The target is heat shock 70 kDa protein 12A from Methylococcaceae.

Target sequence (residues named without a prefix): MRIDSDGNMELTAEENQDLMDRLDIPESEYDDPPVEIECVGIENEVATFKATNTKTGKSVEMVFDLMDDDD

Starting antibody Fv (heavy chain H: and light chain L:, each numbered sequentially): VH: QVQLQQSGPRLVRPSQTLSLTCAISGDSVSKLLVVWSWIRQSPSRGLEWLGKTYYAYMWVNDYAVSVKSRITVNPDTSRNQFTLQLNSVTPEDTALYYCARRSRLDRGTEIWGQGTLVTVSS VL: QSALTQPASVSGSPGQSITISCTGTSSDGYALDYVSWYQQHPDKAPKVLLYEVSKRASGVSSRFSGSKSGNTASLTISGLQAEDQADYHCSSRLNRSTIVFGGGTKLTVL

Co-folded model of the target and the binder:
């Protein structure tokens, strides 16, 4: 996961597919998935996000290292 | 273009609180992943990083161990500035104080304020 | 005492190359990936030259280059010019969230 120059969160295709699978989101919903993401904490330059399937209430956590640079 | 303008008193008495302000133009203090820092410089200790505040989906503060018990760095979104508060000062806190900006998303650009010489003496 | 050790002074002649070292303790191993270098002329704020060891800040001449080996980071200034006479500071992460500066190096151009 990375953040682009406009501040938008970006997942790779693999990360996005893993998120869809872990949240039990069917392929019919991939164009507009019912997912909400919120930051739930930051410690030692690592942000933890919670992604929630808004239809089922299922949630998973993801981490983002604020010191990472893909360049 | 981003500019930082510092203000605050230049003479503070021992045991009082040192308060400095860094006003921001050309950017927002709440801009995502932009780090706002305070650094001071003295002949005896050189450059000394004091602490930072930044917005990363929530506000985060980190402070140097040497001042952690006495320091607060606060963003002020309504006035687009950030402040340094250093409690219980002694003459050892006499220094030239700088504020600085660094974006985690544009790491090749780092901007420092003009500096404020603060003397702590009775 | 600073956790980053720099020589107090270095000197060189116009056109020469010089190197300024910045040495951390062995406990700071991962912190050396975040070394920055600053130039400071008298009565001026420090200006960043390099960040993340070797990346040049915006508008900084390619005469300034950086490297690291073991616990030592190095700033190299090639083609010395009179205006390079200044104080030079290194900084690094003390831990993931805090920063430390070296003691500074005065460069004299003879």
């Amino acid at each position: 996961m990375r953040i682009d120059s406009d501040g938008n969160m970006e997942l790779t295709a693999e990360e996005n597919q893993d998120l869809m699978d872990r949240l039990d989101i069917p392929e019919s919903e991939y164009d507009d998935p019912p997912v909400e993401i919120e930051c739930v904490g930051i410690e030692n330059e690592v942000a933890t996000f919670k992604a929630t399937n808004t239809k089922t209430g299922k949630s998973v956590e993801m981490v983002f290292d604020l010191m990472d640079d893909d360049d | 273009q981003v500019q930082l303008q510092q203000s605050g008193p230049r003479l503070v008495r021992p045991s009082q609180t040192l308060s400095l302000t860094c006003a921001i133009s050309g950017d927002s203090v709440s801009k995502l992943l932009v780090v706002w820092s305070w650094i001071r410089q003295s002949p005896s200790r050189g450059l000394e990083w004091l602490g930072k505040t930044y917005y990363a989906y929530m506000w985060v503060n980190d402070y140097a161990v040497s001042v952690k018990s006495r320091i607060t760095v606060n963003p002020d979104t309504s006035r687009n500035q950030f402040t340094l508060q250093l409690n219980s000062v002694t003459p050892e806190d006499t220094a030239l104080y700088y504020c600085a900006r660094r974006s985690r998303l544009d790491r090749g650009t780092e901007i420092w304020g003009q500096g404020t010489l603060v003397t702590v003496s009775s | 005492q600073s956790a980053l050790t720099q020589p107090a002074s270095v000197s060189g002649s116009p056109g020469q190359s010089i190197t300024i070292s910045c040495t951390g303790t062995s406990s700071d191993g991962y912190a050396l990936d975040y070394v920055s270098w600053y130039q400071q002329h008298p009565d001026k704020a420090p200006k960043v030259l390099l960040y993340e060891v070797s990346k040049r800040a915006s508008g900084v001449s390619s005469r300034f280059s950086g490297s690291k080996s073991g616990n030592t980071a190095s700033l190299t200034i090639s083609g010395l010019q009179a205006e390079d006479q200044a104080d030079y500071h290194c900084s690094s992460r003390l831990n993931r969230s805090t920063i430390v500066f070296g003691g500074g190096t005065k460069l004299t151009v003879l």

All structures and binding outcomes here are computed predictions, not measurements.

What does L:R93Y do in CDR-L3? Predicted affinity holds about level, so the starting design remains the baseline. Arginine and tyrosine both lie against M67, and a new hydrogen bond from H:R107 to the M67 backbone brings no evident benefit.

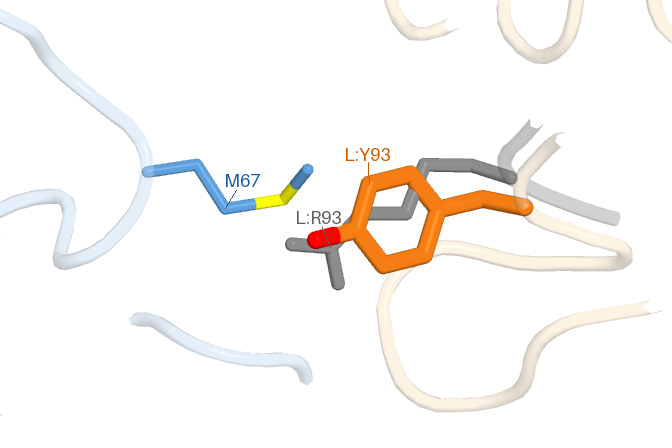
L:R93Y beside M67, with the old side chain gray, the new one orange and target residues blue. In every panel, a dashed line is a polar contact in that particular model; the discussion ignores those that don't recur across predictions.

How does H:Y57A fare in CDR-H2? It is predicted to impair binding severely. The tyrosine rests on I3, C39 and F49, hydrophobic residues on the target's strands. This candidate cannot be placed reliably, but alanine is probably too small to cover that patch.

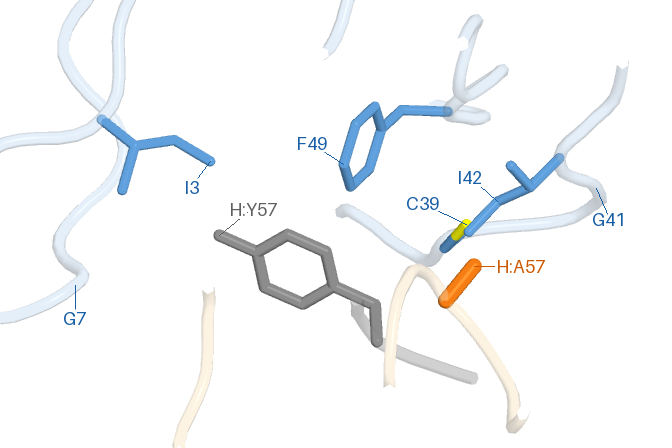
H:Y57A overlaid on the earlier pose, near I3, C39 and F49.

What about L:R96W in CDR-L3? Predicted affinity falls sharply. The arginine forms a salt bridge with D65, hydrogen-bonds to the N44 backbone and touches E45 and M67. No dependable complex emerges with tryptophan, whose bulky, neutral ring is presumably a poor substitute on this acidic surface.

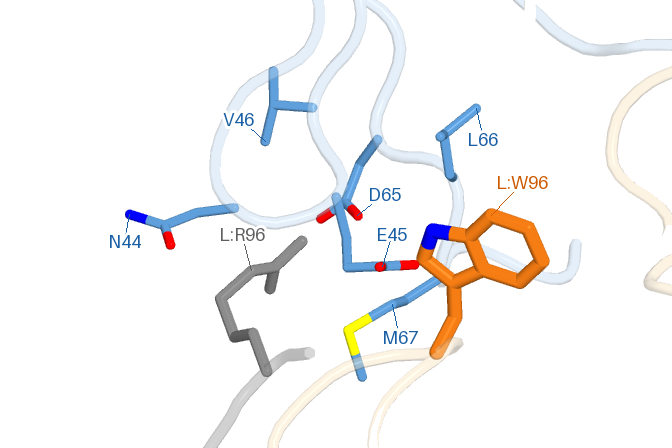
L:R96W overlaid on the earlier pose, near N44, E45, D65 and M67.

Does L:Y34W in CDR-L1 change the picture? Predicted binding is essentially unchanged, and tyrosine stays. Either ring leans on M67, and the larger one finds no additional partner.

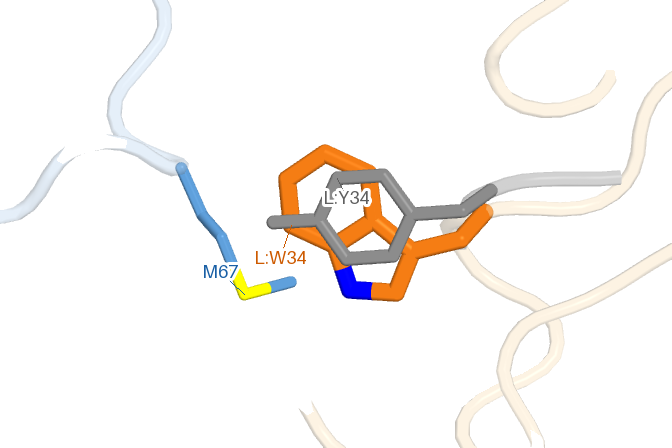
L:Y34W next to M67.

What happens with H:K52N/H:Y57L in CDR-H2? The pair is predicted to diminish binding greatly, and its position on the target is uncertain. Asparagine lacks the charge behind lysine's salt bridge with E45, while leucine replaces the ring that covered I3, C39 and F49. Either change could be responsible.

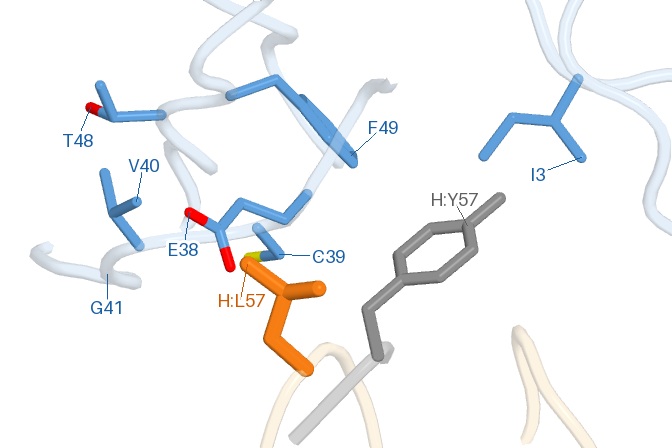
H:Y57L overlaid on the earlier pose, near I3, C39 and F49.

How does H:M58Q/L:R96H compare? Predicted affinity falls steeply, with no trustworthy structure to inspect. In the baseline, H:M58 of CDR-H2 lies along the strand from C39 to I42. Glutamine is more polar, and the shorter, mostly neutral histidine is unlikely to preserve the bridge from L:R96 to D65. Their effects cannot be separated.

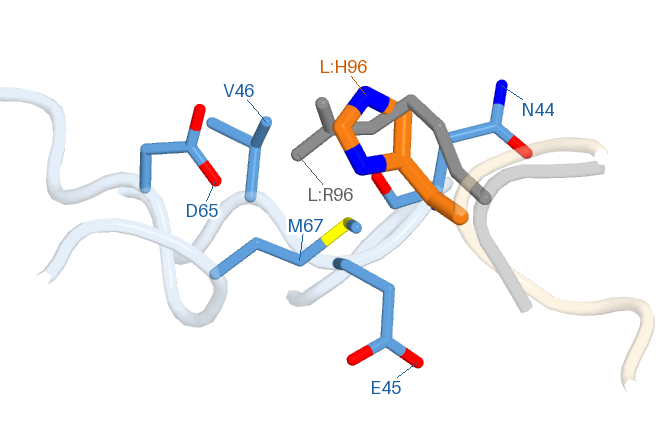
L:R96H overlaid on the earlier pose, near N44, D65 and M67.

What comes of L:K55M/L:S97I? Predicted binding hardly moves, so neither substitution is kept. In CDR-L2, methionine gives up a salt bridge with D69. In CDR-L3, isoleucine touches N44 where serine touched E45, and elsewhere H:Y54 loses its hydrogen bond to E45. These polar contacts may be dispensable, or the new packing may offset their loss.

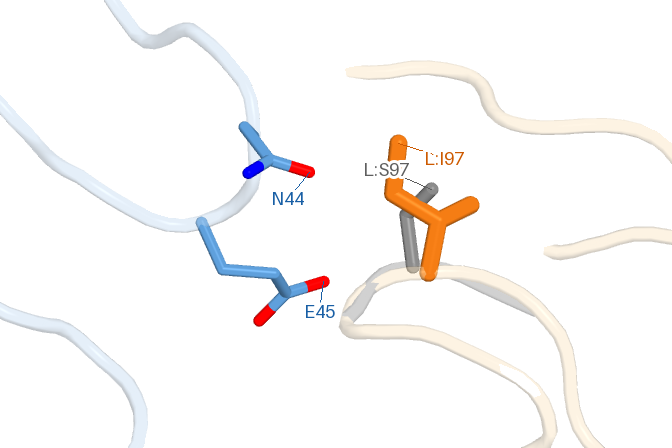
L:S97I beside N44 and E45.

What does H:L105W do in CDR-H3? It is predicted to improve binding, and this candidate becomes the baseline. Leucine only grazes I3 and D4, whereas tryptophan settles against I3, D4 and S5, suggesting that its broad ring spans a gap leucine leaves open.

The surroundings shift too. H:R104 trades its salt bridge with E45 for contact with F64 and a hydrogen bond to the D68 backbone. H:L33 reaches L66, while H:L32 eases away from G7.

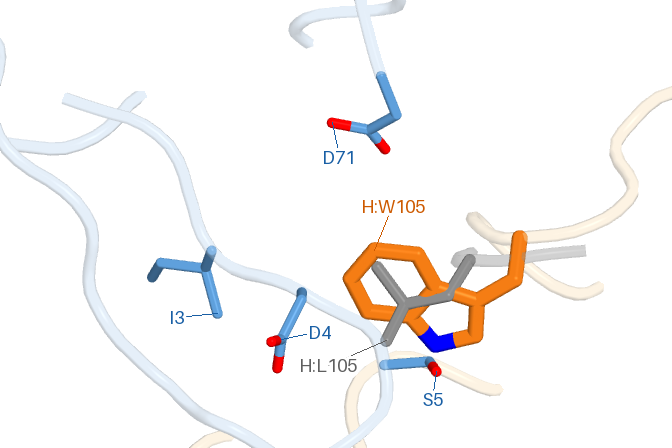
H:L105W with I3, D4 and S5.

And H:A56F in CDR-H2? Predicted affinity rises, and the substitution is carried forward. Alanine scarcely reaches C39, I42 and L66, but phenylalanine nestles among I3, I42, A47, F49, F64 and L66. Burying a nonpolar ring in this hydrophobic pocket plausibly outweighs the accompanying loss of a salt bridge between L:R93 and E45.

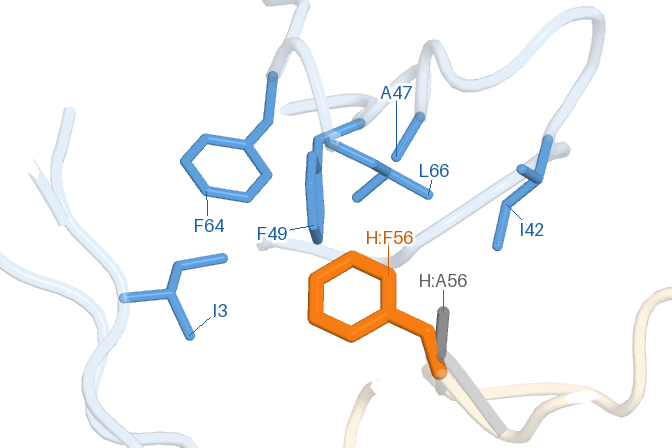
H:A56F among I3, I42, A47, F49, F64 and L66.

Where does H:L32P/L:R93Y lead? The pair is predicted to boost binding, and both substitutions join the baseline. In CDR-H1, leucine skims the stretch from I3 to G7, while proline sits against D6 and G7 and may also stiffen its own loop. L:Y93 keeps the contact with M67. Elsewhere, L:Y34 gains a hydrogen bond to the M67 backbone and H:Y54 presses against E45, though H:F56 leaves F64.

L:R93Y alone made little difference earlier, which points toward the proline. However, the proline is never tested alone, and the two could act together.

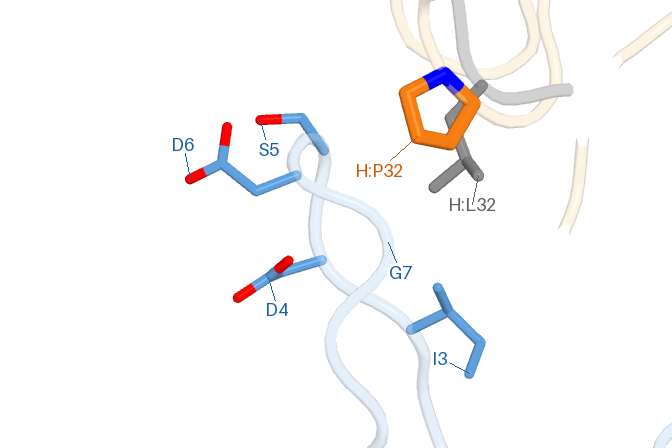
H:L32P beside the stretch from I3 to G7.

What is the effect of H:F56I/L:R96L? It is predicted to impair binding heavily, and no reliable arrangement is found. Isoleucine probably fills the hydrophobic pocket less fully than phenylalanine, and leucine's side chain can neither pair with D65 nor hydrogen-bond to N44. How much each contributes is unknown.

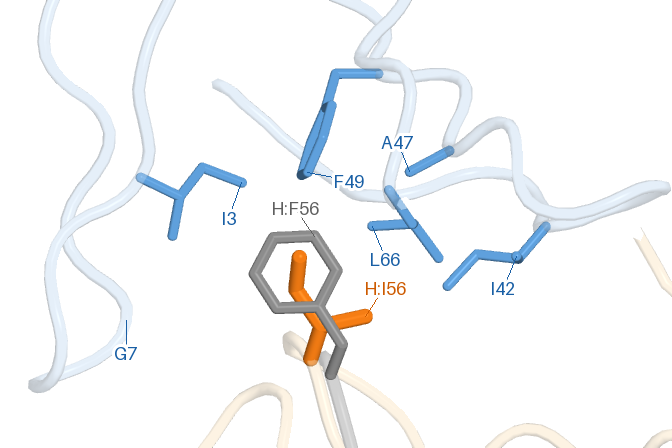
H:F56I with I3, I42, A47, F49 and L66.

How does L:Y30P fare in CDR-L1? Predicted affinity stays about the same, as does the design carried forward, which keeps its tyrosine. Neither residue engages the target consistently. L:Y34 loses its hydrogen bond to the M67 backbone, apparently at little cost.

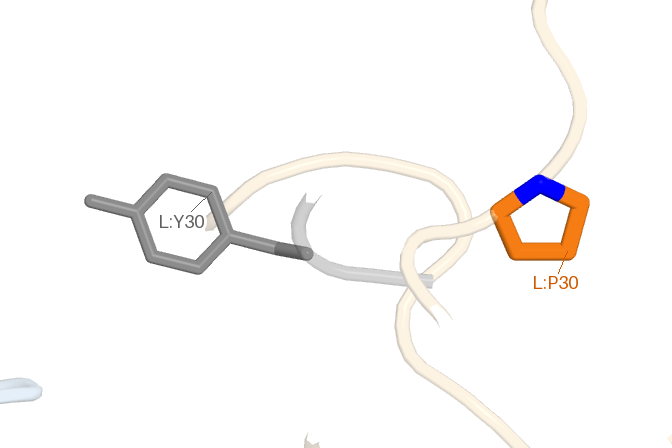
L:Y30P with the old binder overlaid on the new pose and no target residue close enough to draw.

What does adding a hydroxyl through H:F56Y do? It is predicted to diminish binding. Tyrosine keeps phenylalanine's pocket contacts and hydrogen-bonds to the G7 backbone, but H:Y57 loses its own bond to G7, and H:Y54 parts from L66. The hydroxyl seems to displace an existing interaction while bringing polarity into a greasy site.

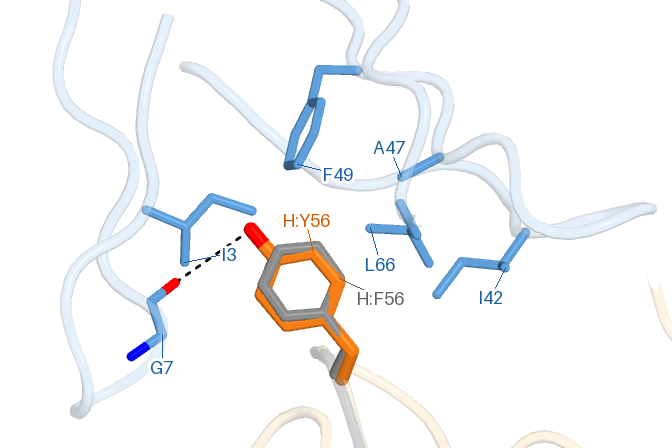
H:F56Y with G7, I3, I42, F49 and L66.

What about H:Y57I/H:V60M in CDR-H2? Predicted affinity falls a long way. Isoleucine still meets C39 and F49 and adds M9, but cannot supply tyrosine's hydrogen bond to G7. Methionine touches I42, as valine did. Meanwhile, H:L33 and H:Y54 lose L66, and H:F56 loses A47 while gaining M9. The pair appears to unsettle the surrounding packing, though neither substitution can be singled out.

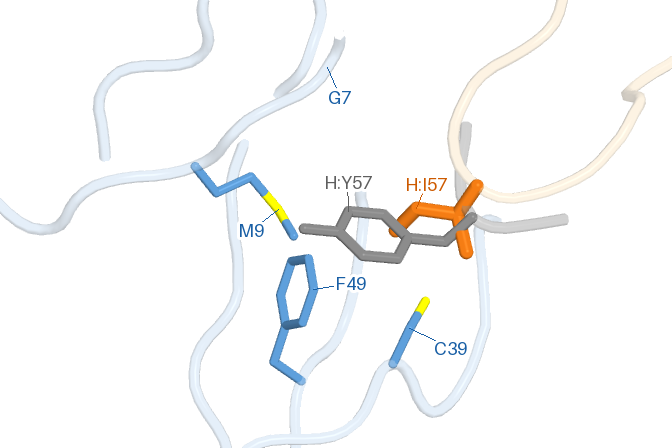
H:Y57I near G7, M9, C39 and F49.

How does H:W105R compare in CDR-H3? It is predicted to impair binding, so tryptophan stays. Arginine replaces the packing across I3, D4 and S5 with a hydrogen bond to the I3 backbone. H:R104 regains its bridge to E45, but H:P32 slips off G7 and H:L33 off L66. Even on this acidic target, a broad ring seems to suit the position better than a positive charge.

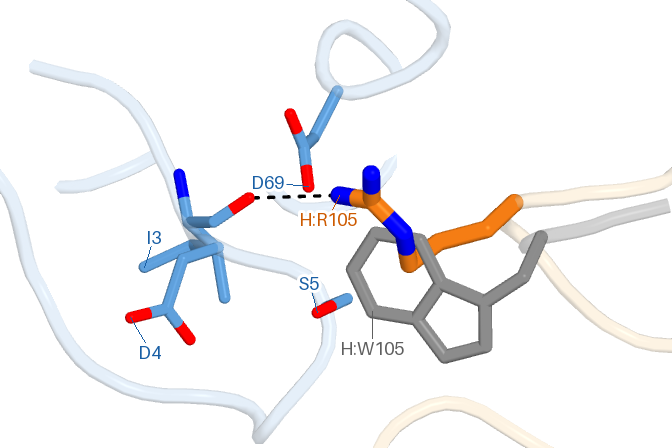
H:W105R with I3, D4, S5 and D69.

The best design overall carries H:L32P/H:A56F/H:L105W/L:R93Y and is predicted to bind far better than the start.

Its sequence: VH: QVQLQQSGPRLVRPSQTLSLTCAISGDSVSKPLVVWSWIRQSPSRGLEWLGKTYYFYMWVNDYAVSVKSRITVNPDTSRNQFTLQLNSVTPEDTALYYCARRSRWDRGTEIWGQGTLVTVSS VL: QSALTQPASVSGSPGQSITISCTGTSSDGYALDYVSWYQQHPDKAPKVLLYEVSKRASGVSSRFSGSKSGNTASLTISGLQAEDQADYHCSSYLNRSTIVFGGGTKLTVL

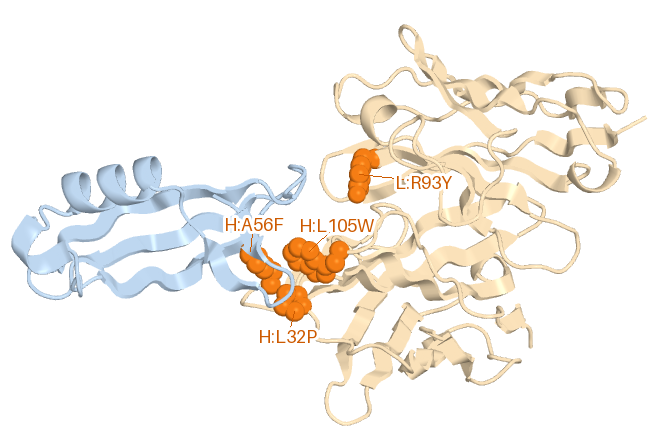
The whole final complex, with the target pale blue, the binder pale orange and side chains that differ from the start as orange spheres.

The predictions favor a binder that covers the target's hydrophobic strands with aromatic rings: phenylalanine at H:56 in the pocket around I42, F49 and L66, tyrosine at H:57 against C39 and F49 with a hydrogen bond to G7, and tryptophan at H:105 across I3 to S5. Proline at H:32, introduced alongside L:Y93, fits against D6 and G7.

They also favor keeping arginine at L:96 to meet D65 and the N44 backbone. The positive H:K52 opposite E45 and the nonpolar H:M58 and H:V60 beside I42 are sensible to retain, although each was changed only as part of a pair. L:30, L:34, L:55 and L:97 tolerate the substitutions tried. The changes to avoid are removing the rings at H:56, H:57 or H:105, adding a hydroxyl at H:56, and giving up the arginine at L:96.